# Side-chain replacements in a nanobody against FliL

A phenylalanine on a strand of FliL, a flagellar protein of the Enterobacterales, lies at the heart of this site, with nanobody side chains gathered around its ring.

FliL target: MPSPVFYALDTFTVNLGDADRVLYIGITLRLKDEATRSRLSEYLPEVRSRLLLLFSRQDAAVLATEEGKKNLIAEIKTTLSTPLVAGQPKQDVTDVLYTAFILR

Starting nanobody: QLQLVESGGGLVQPGGSLRLSCAASGFTISKYMVAWVRQPHGKGLEYIATILRGVGSTWYSDSVKGRFTISRDNAKNTLYLQMNSLKPEDTAMYYCAKTKNGKVMTWNSIYKGQGTQVTVSS

Co-folded model of the target and the binder:
């Protein structure tokens, strides 16, 4: 059986759209293979830029719900699946798991 | 100085349940990704359940999802695997494992214990 590849990203602290709320979020990716992890690591600034923009658009009231947290997982998968550089393959991000999730 | 000690294995009939324990020493279990892995006789290791550091999100392989539950007790520094609806295919040596660092979990980046045998047979 192939081993799973988990890749933990450094946490994000973002102001949400209303500026009254702050999201502290940590995620760990499960990836198809080591090649996928290597590509994400090589282009980590682009990965973090995409995720920062995604997180900053979130609605705090929605994120407080279980469904909101599940929907954000799907959006992270979609956001990271797009090639990091034109001509590279899509990233196969098989799971996204939270390591931290605090709304203030 | 790091130790992982698995226990709770045994012989059980199909449909039965077992609870495995993994006592950790030399590190704080909540600060690492930790996992249960299994090895059927004569076969390779299979990762079956993972619990992440921090808030403790979990992942399960399709072969055990819905039947097995990983958990930890941070006060006792202990990892658990509740196994329900056991099948003959679950027969294996079961190990707990932790990453060598906190970011990547692959075969080359884990420590594992000595294991506890689970046998599911009528």
């Amino acid at each position: 059986m192939p081993s799973p590849v988990f890749y933990a990203l450094d946490t994000f602290t973002v102001n949400l759209g209303d500026a009254d709320r702050v999201l502290y979020i940590g995620i760990t990716l499960r990836l198809k293979d080591e090649a996928t992890r290597s590509r994400l690591s090589e282009y980590l600034p682009e990965v973090r830029s995409r995720l920062l923009l995604l997180f900053s658009r979130q609605d705090a009231a929605v994120l407080a719900t279980e469904e909101g947290k599940k929907n954000l997982i799907a959006e992270i998968k979609t956001t990271l699946s797009t090639p990091l550089v034109a001509g590279q393959p899509k990233q196969d991000v098989t799971d996204v798991l939270y390591t931290a999730f605090i709304l203030r | 100085q790091l130790q992982l000690v698995e226990s709770g294995g045994g012989l059980v009939q199909p449909g039965g349940s077992l609870r495995l324990s993994c006592a950790a020493s030399g590190f704080t279990i909540s600060k690492y990704m930790v996992a249960w892995v299994r090895q059927p006789h004569g076969k390779g290791l299979e990762y079956i359940a993972t619990i992440l550091r921090g808030v403790g999100s979990t992942w399960y392989s399709d072969s055990v999802k819905g039947r097995f539950t990983i958990s930890r007790d941070n006060a006792k520094n202990t990892l658990y695997l509740q196994m329900n609806s056991l099948k003959p295919e679950d027969t294996a040596m079961y190990y707990c494992a932790k990453t060598k660092n906190g970011k990547v979990m692959t075969w080359n980046s884990i420590y594992k214990g000595q294991g506890t045998q689970v046998t599911v047979s009528s």

All structures and binding effects described here are computed rather than measured. Numbering is sequential along each chain and follows no antibody scheme.

The phenylalanine, FliL Phe6, initially meets binder Met33, Thr50, Trp59 and Met105. The nanobody's CDR2 loop lies along target residues 97 to 99, while CDR3 forms backbone hydrogen bonds with target Phe6 and Ala8. Each variant is built from, and compared with, the best design so far, called the incumbent.

## 1. Met33Arg

Met33Arg, placed in the starting design, shifts predicted binding unfavorably. The CDR1 methionine rests against FliL Phe6, whereas the variant has no reliable pose. A charged group probably suits this nonpolar contact poorly, and Met33 stays.

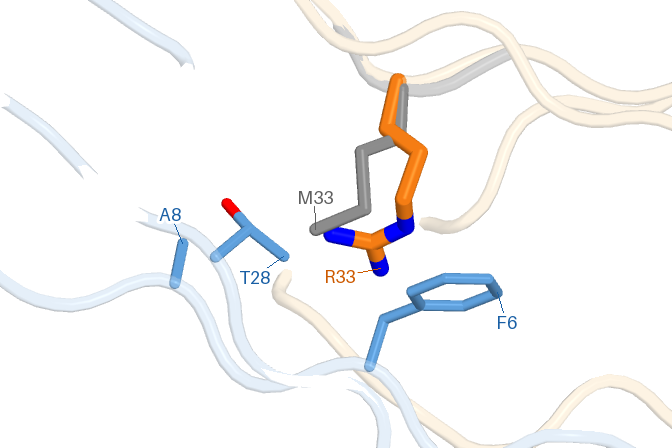
Met33Arg, overlaid on the earlier pose, with the old side chain gray, the new one orange, and target Phe6, Ala8 and Thr28 blue. Throughout, dashed lines are the polar contacts of just the one model drawn; the text follows the consensus of the predictions, so the two can differ.

## 2. Gly54Tyr

Introduced into CDR2, Gly54Tyr is a predicted setback. Glycine only grazes FliL Thr99, and with tyrosine the binder cannot be placed with confidence. The loop may need glycine's small size or backbone freedom, and it is retained.

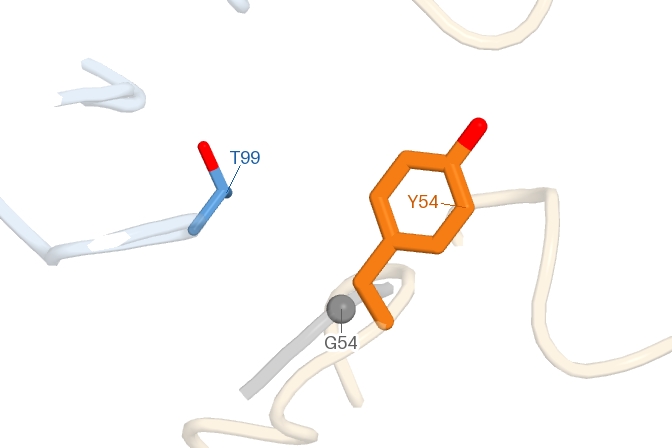
Gly54Tyr beside target Thr99.

## 3. Ser57Asp

The Ser57Asp variant shows reduced binding in the model and is dropped. Serine hydrogen-bonds to the backbone of FliL Tyr98. The new pose is uncertain, but aspartate brings a charge and cannot donate a hydrogen bond as a hydroxyl can, which may explain the loss.

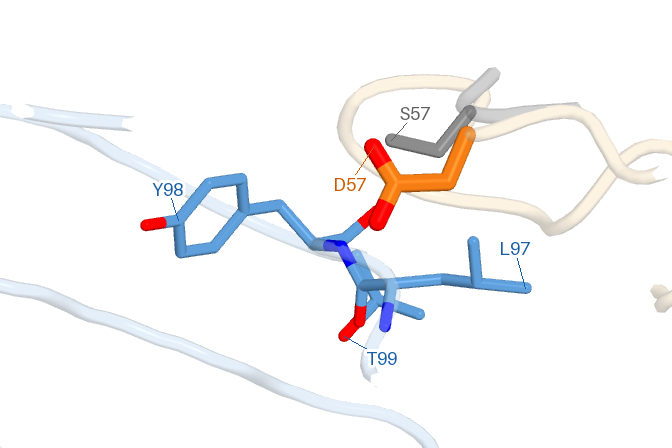
Ser57Asp, overlaid on the earlier pose, with target Leu97, Tyr98 and Thr99.

## 4. Val55Ile

After Val55Ile, the binder is predicted to hold FliL more tightly. Isoleucine preserves valine's packing and backbone hydrogen bond with target Thr99 and also reaches Tyr98 and Ala100. Its extra carbon appears to cover more of the strand without disturbing the backbone pairing. This variant becomes the incumbent.

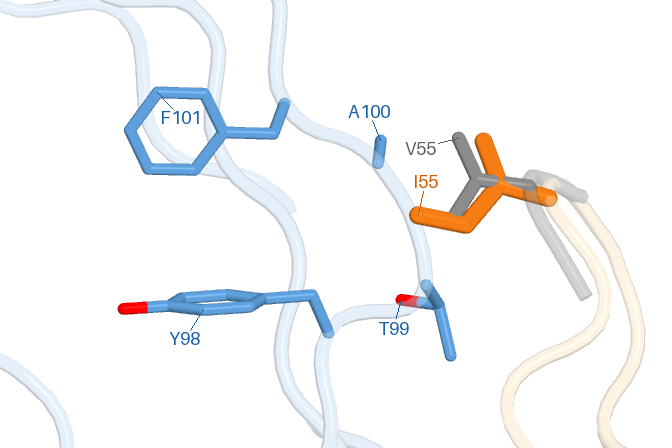
Val55Ile against target Tyr98, Thr99, Ala100 and Phe101.

## 5. Leu52Gln and Ile55Tyr

Together, Leu52Gln and Ile55Tyr shift computed binding sharply for the worse. In the incumbent, Leu52 nestles among FliL Thr28, Leu97 and Thr99, with Ile55 further along the same strand as the last two. The variant finds no convincing pose and is discarded. Either glutamine's polarity or tyrosine's bulk could be responsible.

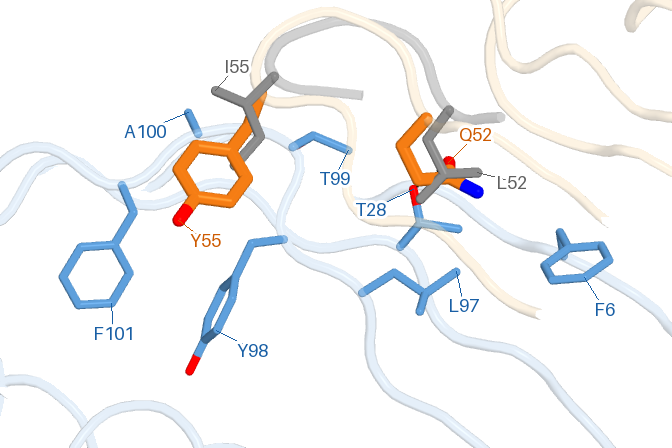
Leu52Gln and Ile55Tyr near target Phe6, Thr28 and Leu97 through Phe101.

## 6. Gly54Pro and Trp107Arg

Gly54Pro with Trp107Arg is a large predicted setback, and neither is kept. Binder Gly54 brushes FliL Thr99 and Trp107 leans on FliL Ser3, but their replacements cannot be reliably located. Proline may strain CDR2, or arginine may substitute poorly for the aromatic surface in CDR3.

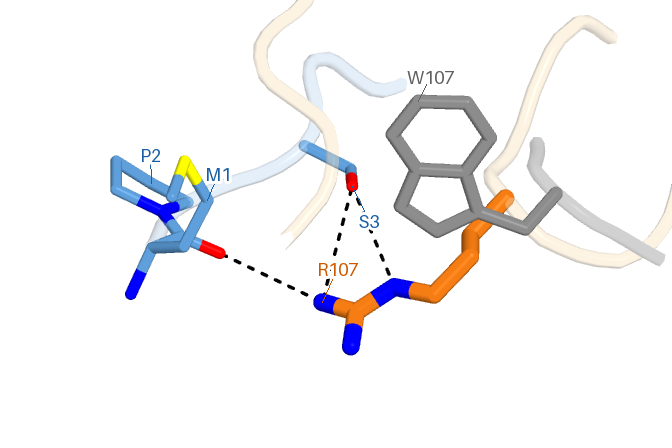
Trp107Arg near target Met1, Pro2 and Ser3.

## 7. Arg53Pro

The Arg53Pro variant shows improved predicted binding and becomes the incumbent. Arginine makes only glancing contact with FliL Ala8 and Thr99, and proline only with Thr99. Elsewhere, binder Val104 gains contact with target Tyr7. Since proline itself touches so little, its benefit is probably indirect, perhaps a stiffening of CDR2 in a useful shape.

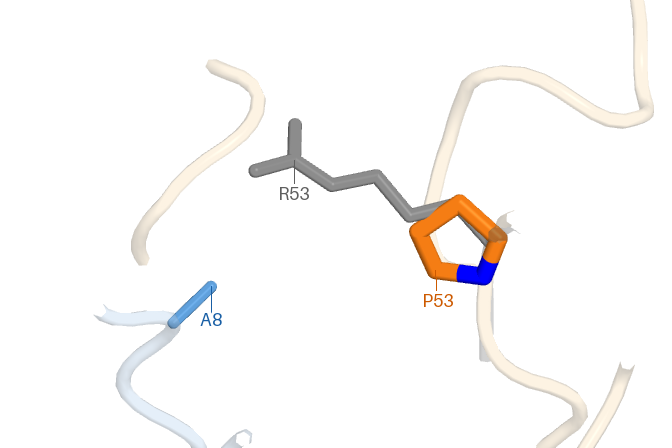
Arg53Pro near target Ala8.

## 8. Leu52Arg and Ser57Gln

After Leu52Arg and Ser57Gln, the binder is expected to grip far more loosely, so the incumbent stands. No dependable pose emerges. Arginine would put a charge where leucine meets FliL Thr28, Leu97 and Thr99, while glutamine may be too long to reproduce serine's bond to the target backbone. Their effects cannot be separated.

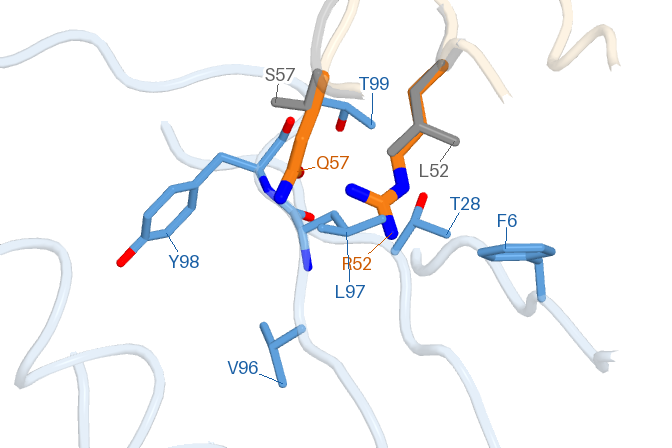
Leu52Arg and Ser57Gln, overlaid on the earlier pose, with target Phe6, Thr28 and Val96 through Thr99.

## 9. Val104Trp and Trp107Leu

Placed in the incumbent, Val104Trp and Trp107Leu shift modelled binding favorably, and both carry forward. These CDR3 positions keep their FliL partners: Tyr7 and the helix residue Arg37 for position 104, and Ser3 for 107. Binder Met33 and Met105 meanwhile stop packing against target Phe6. The contacts do not explain the gain, and neither replacement can be credited alone.

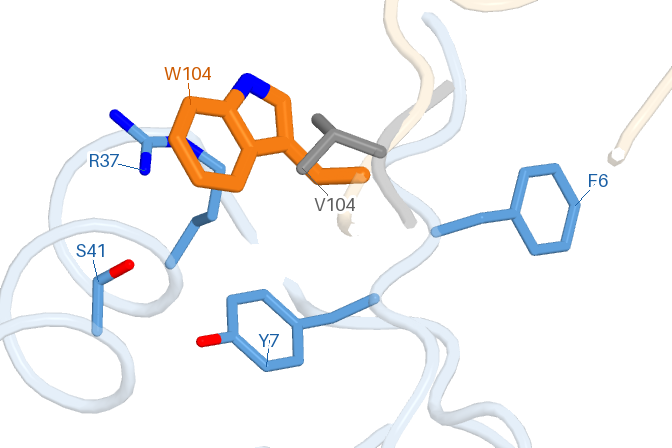
Val104Trp with target Phe6, Tyr7, Arg37 and Ser41.

## 10. Thr50Gln and Leu52Asp

Introduced together, Thr50Gln and Leu52Asp are a severe setback for computed binding and are rejected. Thr50 normally touches FliL Phe6, next to the patch that Leu52 covers around FliL Leu97. The variant's placement is unresolved, plausibly because burying a carboxylate is costly or because glutamine crowds the ring.

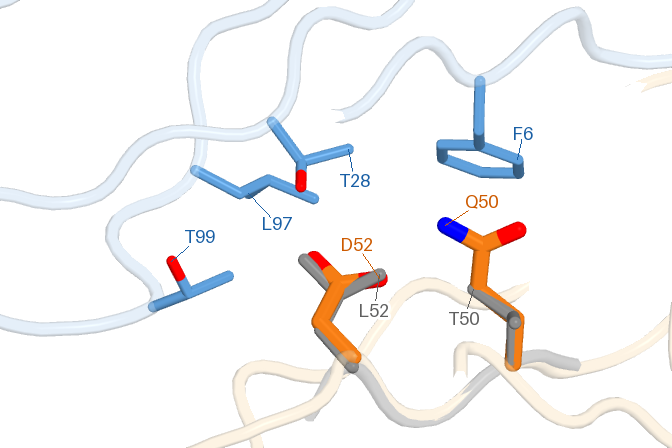
Thr50Gln and Leu52Asp, overlaid on the earlier pose, with target Phe6, Thr28, Leu97 and Thr99.

## 11. Leu52Met

The Leu52Met variant shows greatly reduced predicted binding. Methionine keeps leucine's contacts with FliL Thr28, Leu97 and Thr99 and adds Phe6, but binder Tyr47 loses its own contact with that ring. Hydrophobicity alone therefore seems insufficient, and leucine's branched shape may matter. Leu52 stays.

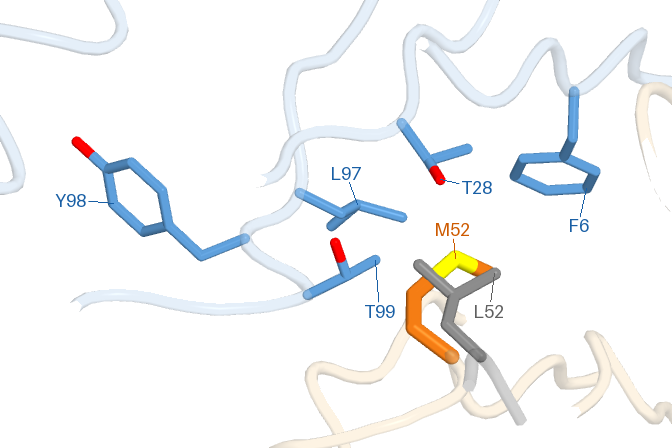
Leu52Met among target Phe6, Thr28 and Leu97 through Thr99.

## 12. Trp59Phe and Trp104Tyr

After Trp59Phe and Trp104Tyr, the modelled hold on FliL is much looser, and both are dropped. Trp59, at the edge of CDR2, spans target Pro4, Phe6 and Arg30, whereas phenylalanine no longer reaches Pro4. Tyr104 retains target Tyr7 and Arg37. This points to the smaller ring at 59, although the pair does not isolate it.

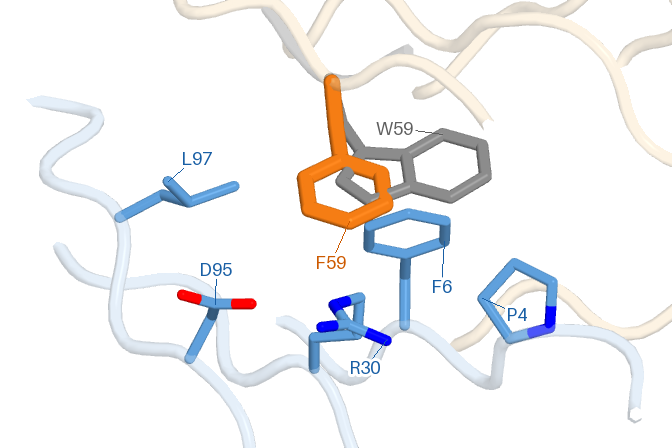
Trp59Phe with target Pro4, Phe6, Arg30, Asp95 and Leu97.

## 13. Trp104Val and Met105Leu

Trp104Val and Met105Leu shift predicted binding unfavorably, leaving the incumbent in place. Valine still meets FliL Tyr7 and Arg37. Leucine keeps the backbone hydrogen bond to FliL Phe6 and adds packing against it. With no partner lost, the contacts offer no clear explanation.

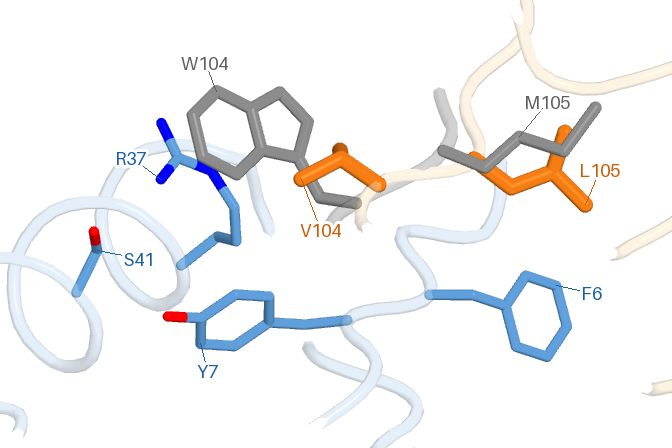
Trp104Val and Met105Leu beside target Phe6, Tyr7, Arg37 and Ser41.

## 14. Trp104Val and Thr106Ser

Trp104Val with Thr106Ser is a predicted improvement and gives the new incumbent. Valine retains FliL Tyr7 and Arg37, serine touches FliL Val5 as threonine does, and binder Met105 regains its packing against target Phe6. CDR3 may settle better with the smaller side chains. Variant 13 shares Trp104Val, so the difference between the two lies at positions 105 and 106.

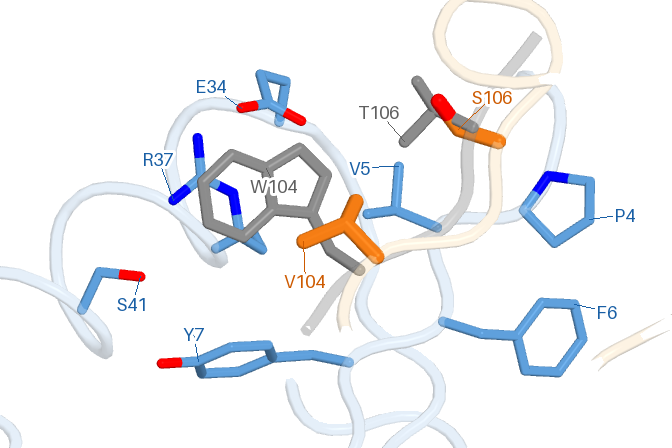
Trp104Val and Thr106Ser with target Pro4 through Tyr7, Glu34, Arg37 and Ser41.

## 15. Ser57Trp

The Ser57Trp variant shows weaker computed binding and is set aside. Tryptophan lies against FliL Ile73, Leu97 and Tyr98, and binder Ile55 recovers a contact with target Ala100 that has lapsed since variant 4. However, the hydrogen bond to the Tyr98 backbone disappears, and the added packing apparently cannot repay its loss.

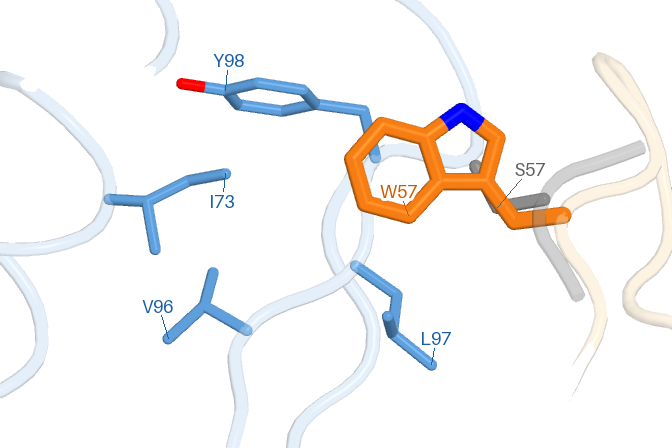
Ser57Trp with target Ile73, Val96, Leu97 and Tyr98.

## 16. Ile55Arg

After Ile55Arg, the binder is predicted to hold on more loosely. Arginine keeps the backbone bond and the packing along FliL Tyr98 and Thr99, and also reaches Ala100. The cost may lie in its charge and flexibility, since no contact is lost. Ile55 remains.

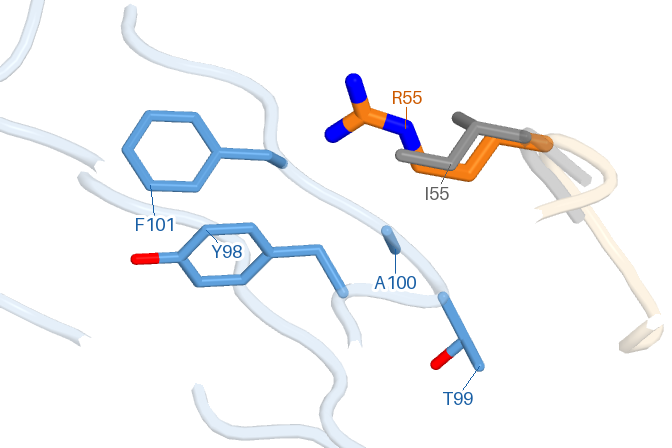
Ile55Arg along target Tyr98 through Phe101.

## 17. Trp59Leu and Ser106Ala

Placed in the incumbent, Trp59Leu and Ser106Ala shift modelled binding strongly for the worse, and neither is adopted. Leucine keeps FliL Phe6 and Arg30 but trades Pro4 for Leu97, while alanine still touches FliL Val5. The loss of Pro4 echoes variant 12, although a second replacement again clouds the cause.

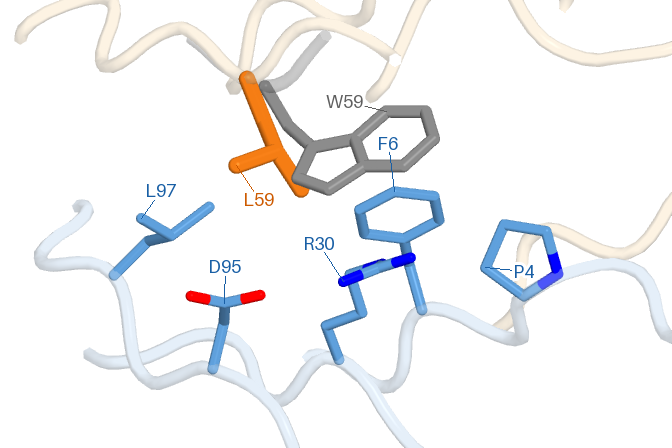
Trp59Leu with target Pro4, Phe6, Arg30, Asp95 and Leu97.

## 18. Ile55Ser and Lys103Tyr

Ile55Ser with Lys103Tyr is a major predicted setback, with no trustworthy pose, and is rejected. Serine offers less nonpolar surface to FliL Tyr98 and Thr99. Lys103 pairs its backbone with FliL Ala8 and forms a salt bridge to FliL Asp10 that tyrosine cannot supply. Either change could account for the result.

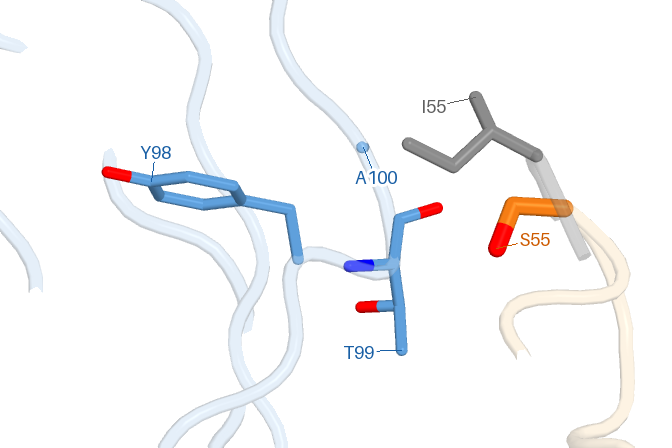
Ile55Ser beside target Tyr98, Thr99 and Ala100.

## 19. Thr50Phe

The Thr50Phe variant shows far weaker predicted binding, so threonine stays. Thr50 sits against FliL Phe6, and with phenylalanine the complex has no well-defined pose. Another ring probably does not fit this crowded spot.

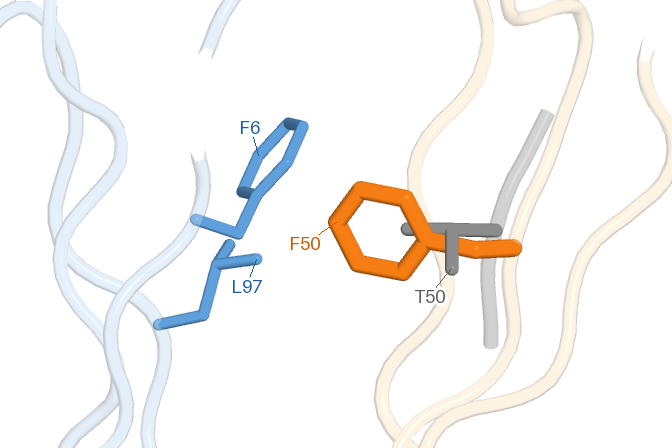
Thr50Phe near target Phe6 and Leu97.

## What FliL wants from a binder

The best design overall is variant 14, which carries Arg53Pro, Val55Ile, Thr106Ser and Trp107Leu. Its interface is confidently modelled, and its predicted binding is far better than that of the starting nanobody.

Final nanobody: QLQLVESGGGLVQPGGSLRLSCAASGFTISKYMVAWVRQPHGKGLEYIATILPGIGSTWYSDSVKGRFTISRDNAKNTLYLQMNSLKPEDTAMYYCAKTKNGKVMSLNSIYKGQGTQVTVSS

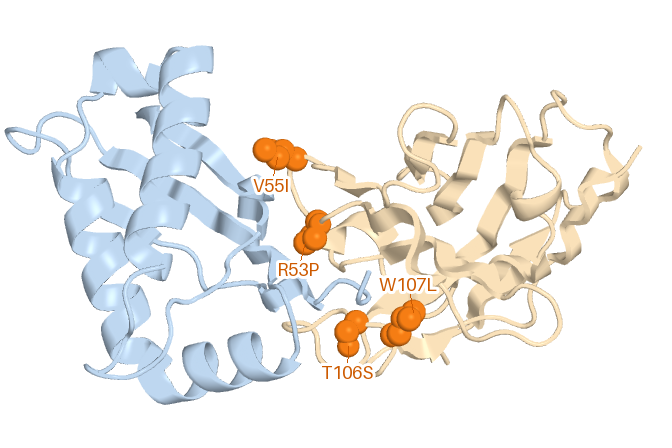
The final complex, with FliL pale blue, the binder pale orange, and side chains that differ from the start as orange spheres.

The predictions favor a binder that pairs its backbone with two FliL strands: Ile55 with target Thr99, and Lys103 and Met105 with target Ala8 and Phe6. Around target Phe6 and Leu97, they prefer a compact threonine at binder position 50 and a branched leucine at 52. The rest of CDR2 fares best with proline at 53, glycine at 54, nonpolar isoleucine at 55 and a small hydroxyl at 57.

Paired replacements give less certain support to a broad tryptophan at 59, a positive charge at 103 facing target Asp10, and valine, methionine, serine and leucine at 104 to 107.

The predictions disfavor new charges at binder positions 33, 55 and 57, rings at 50 and 57, tyrosine at 54, and even methionine at 52. Touching more of FliL is no guarantee of improvement, and shape appears to count for more than reach.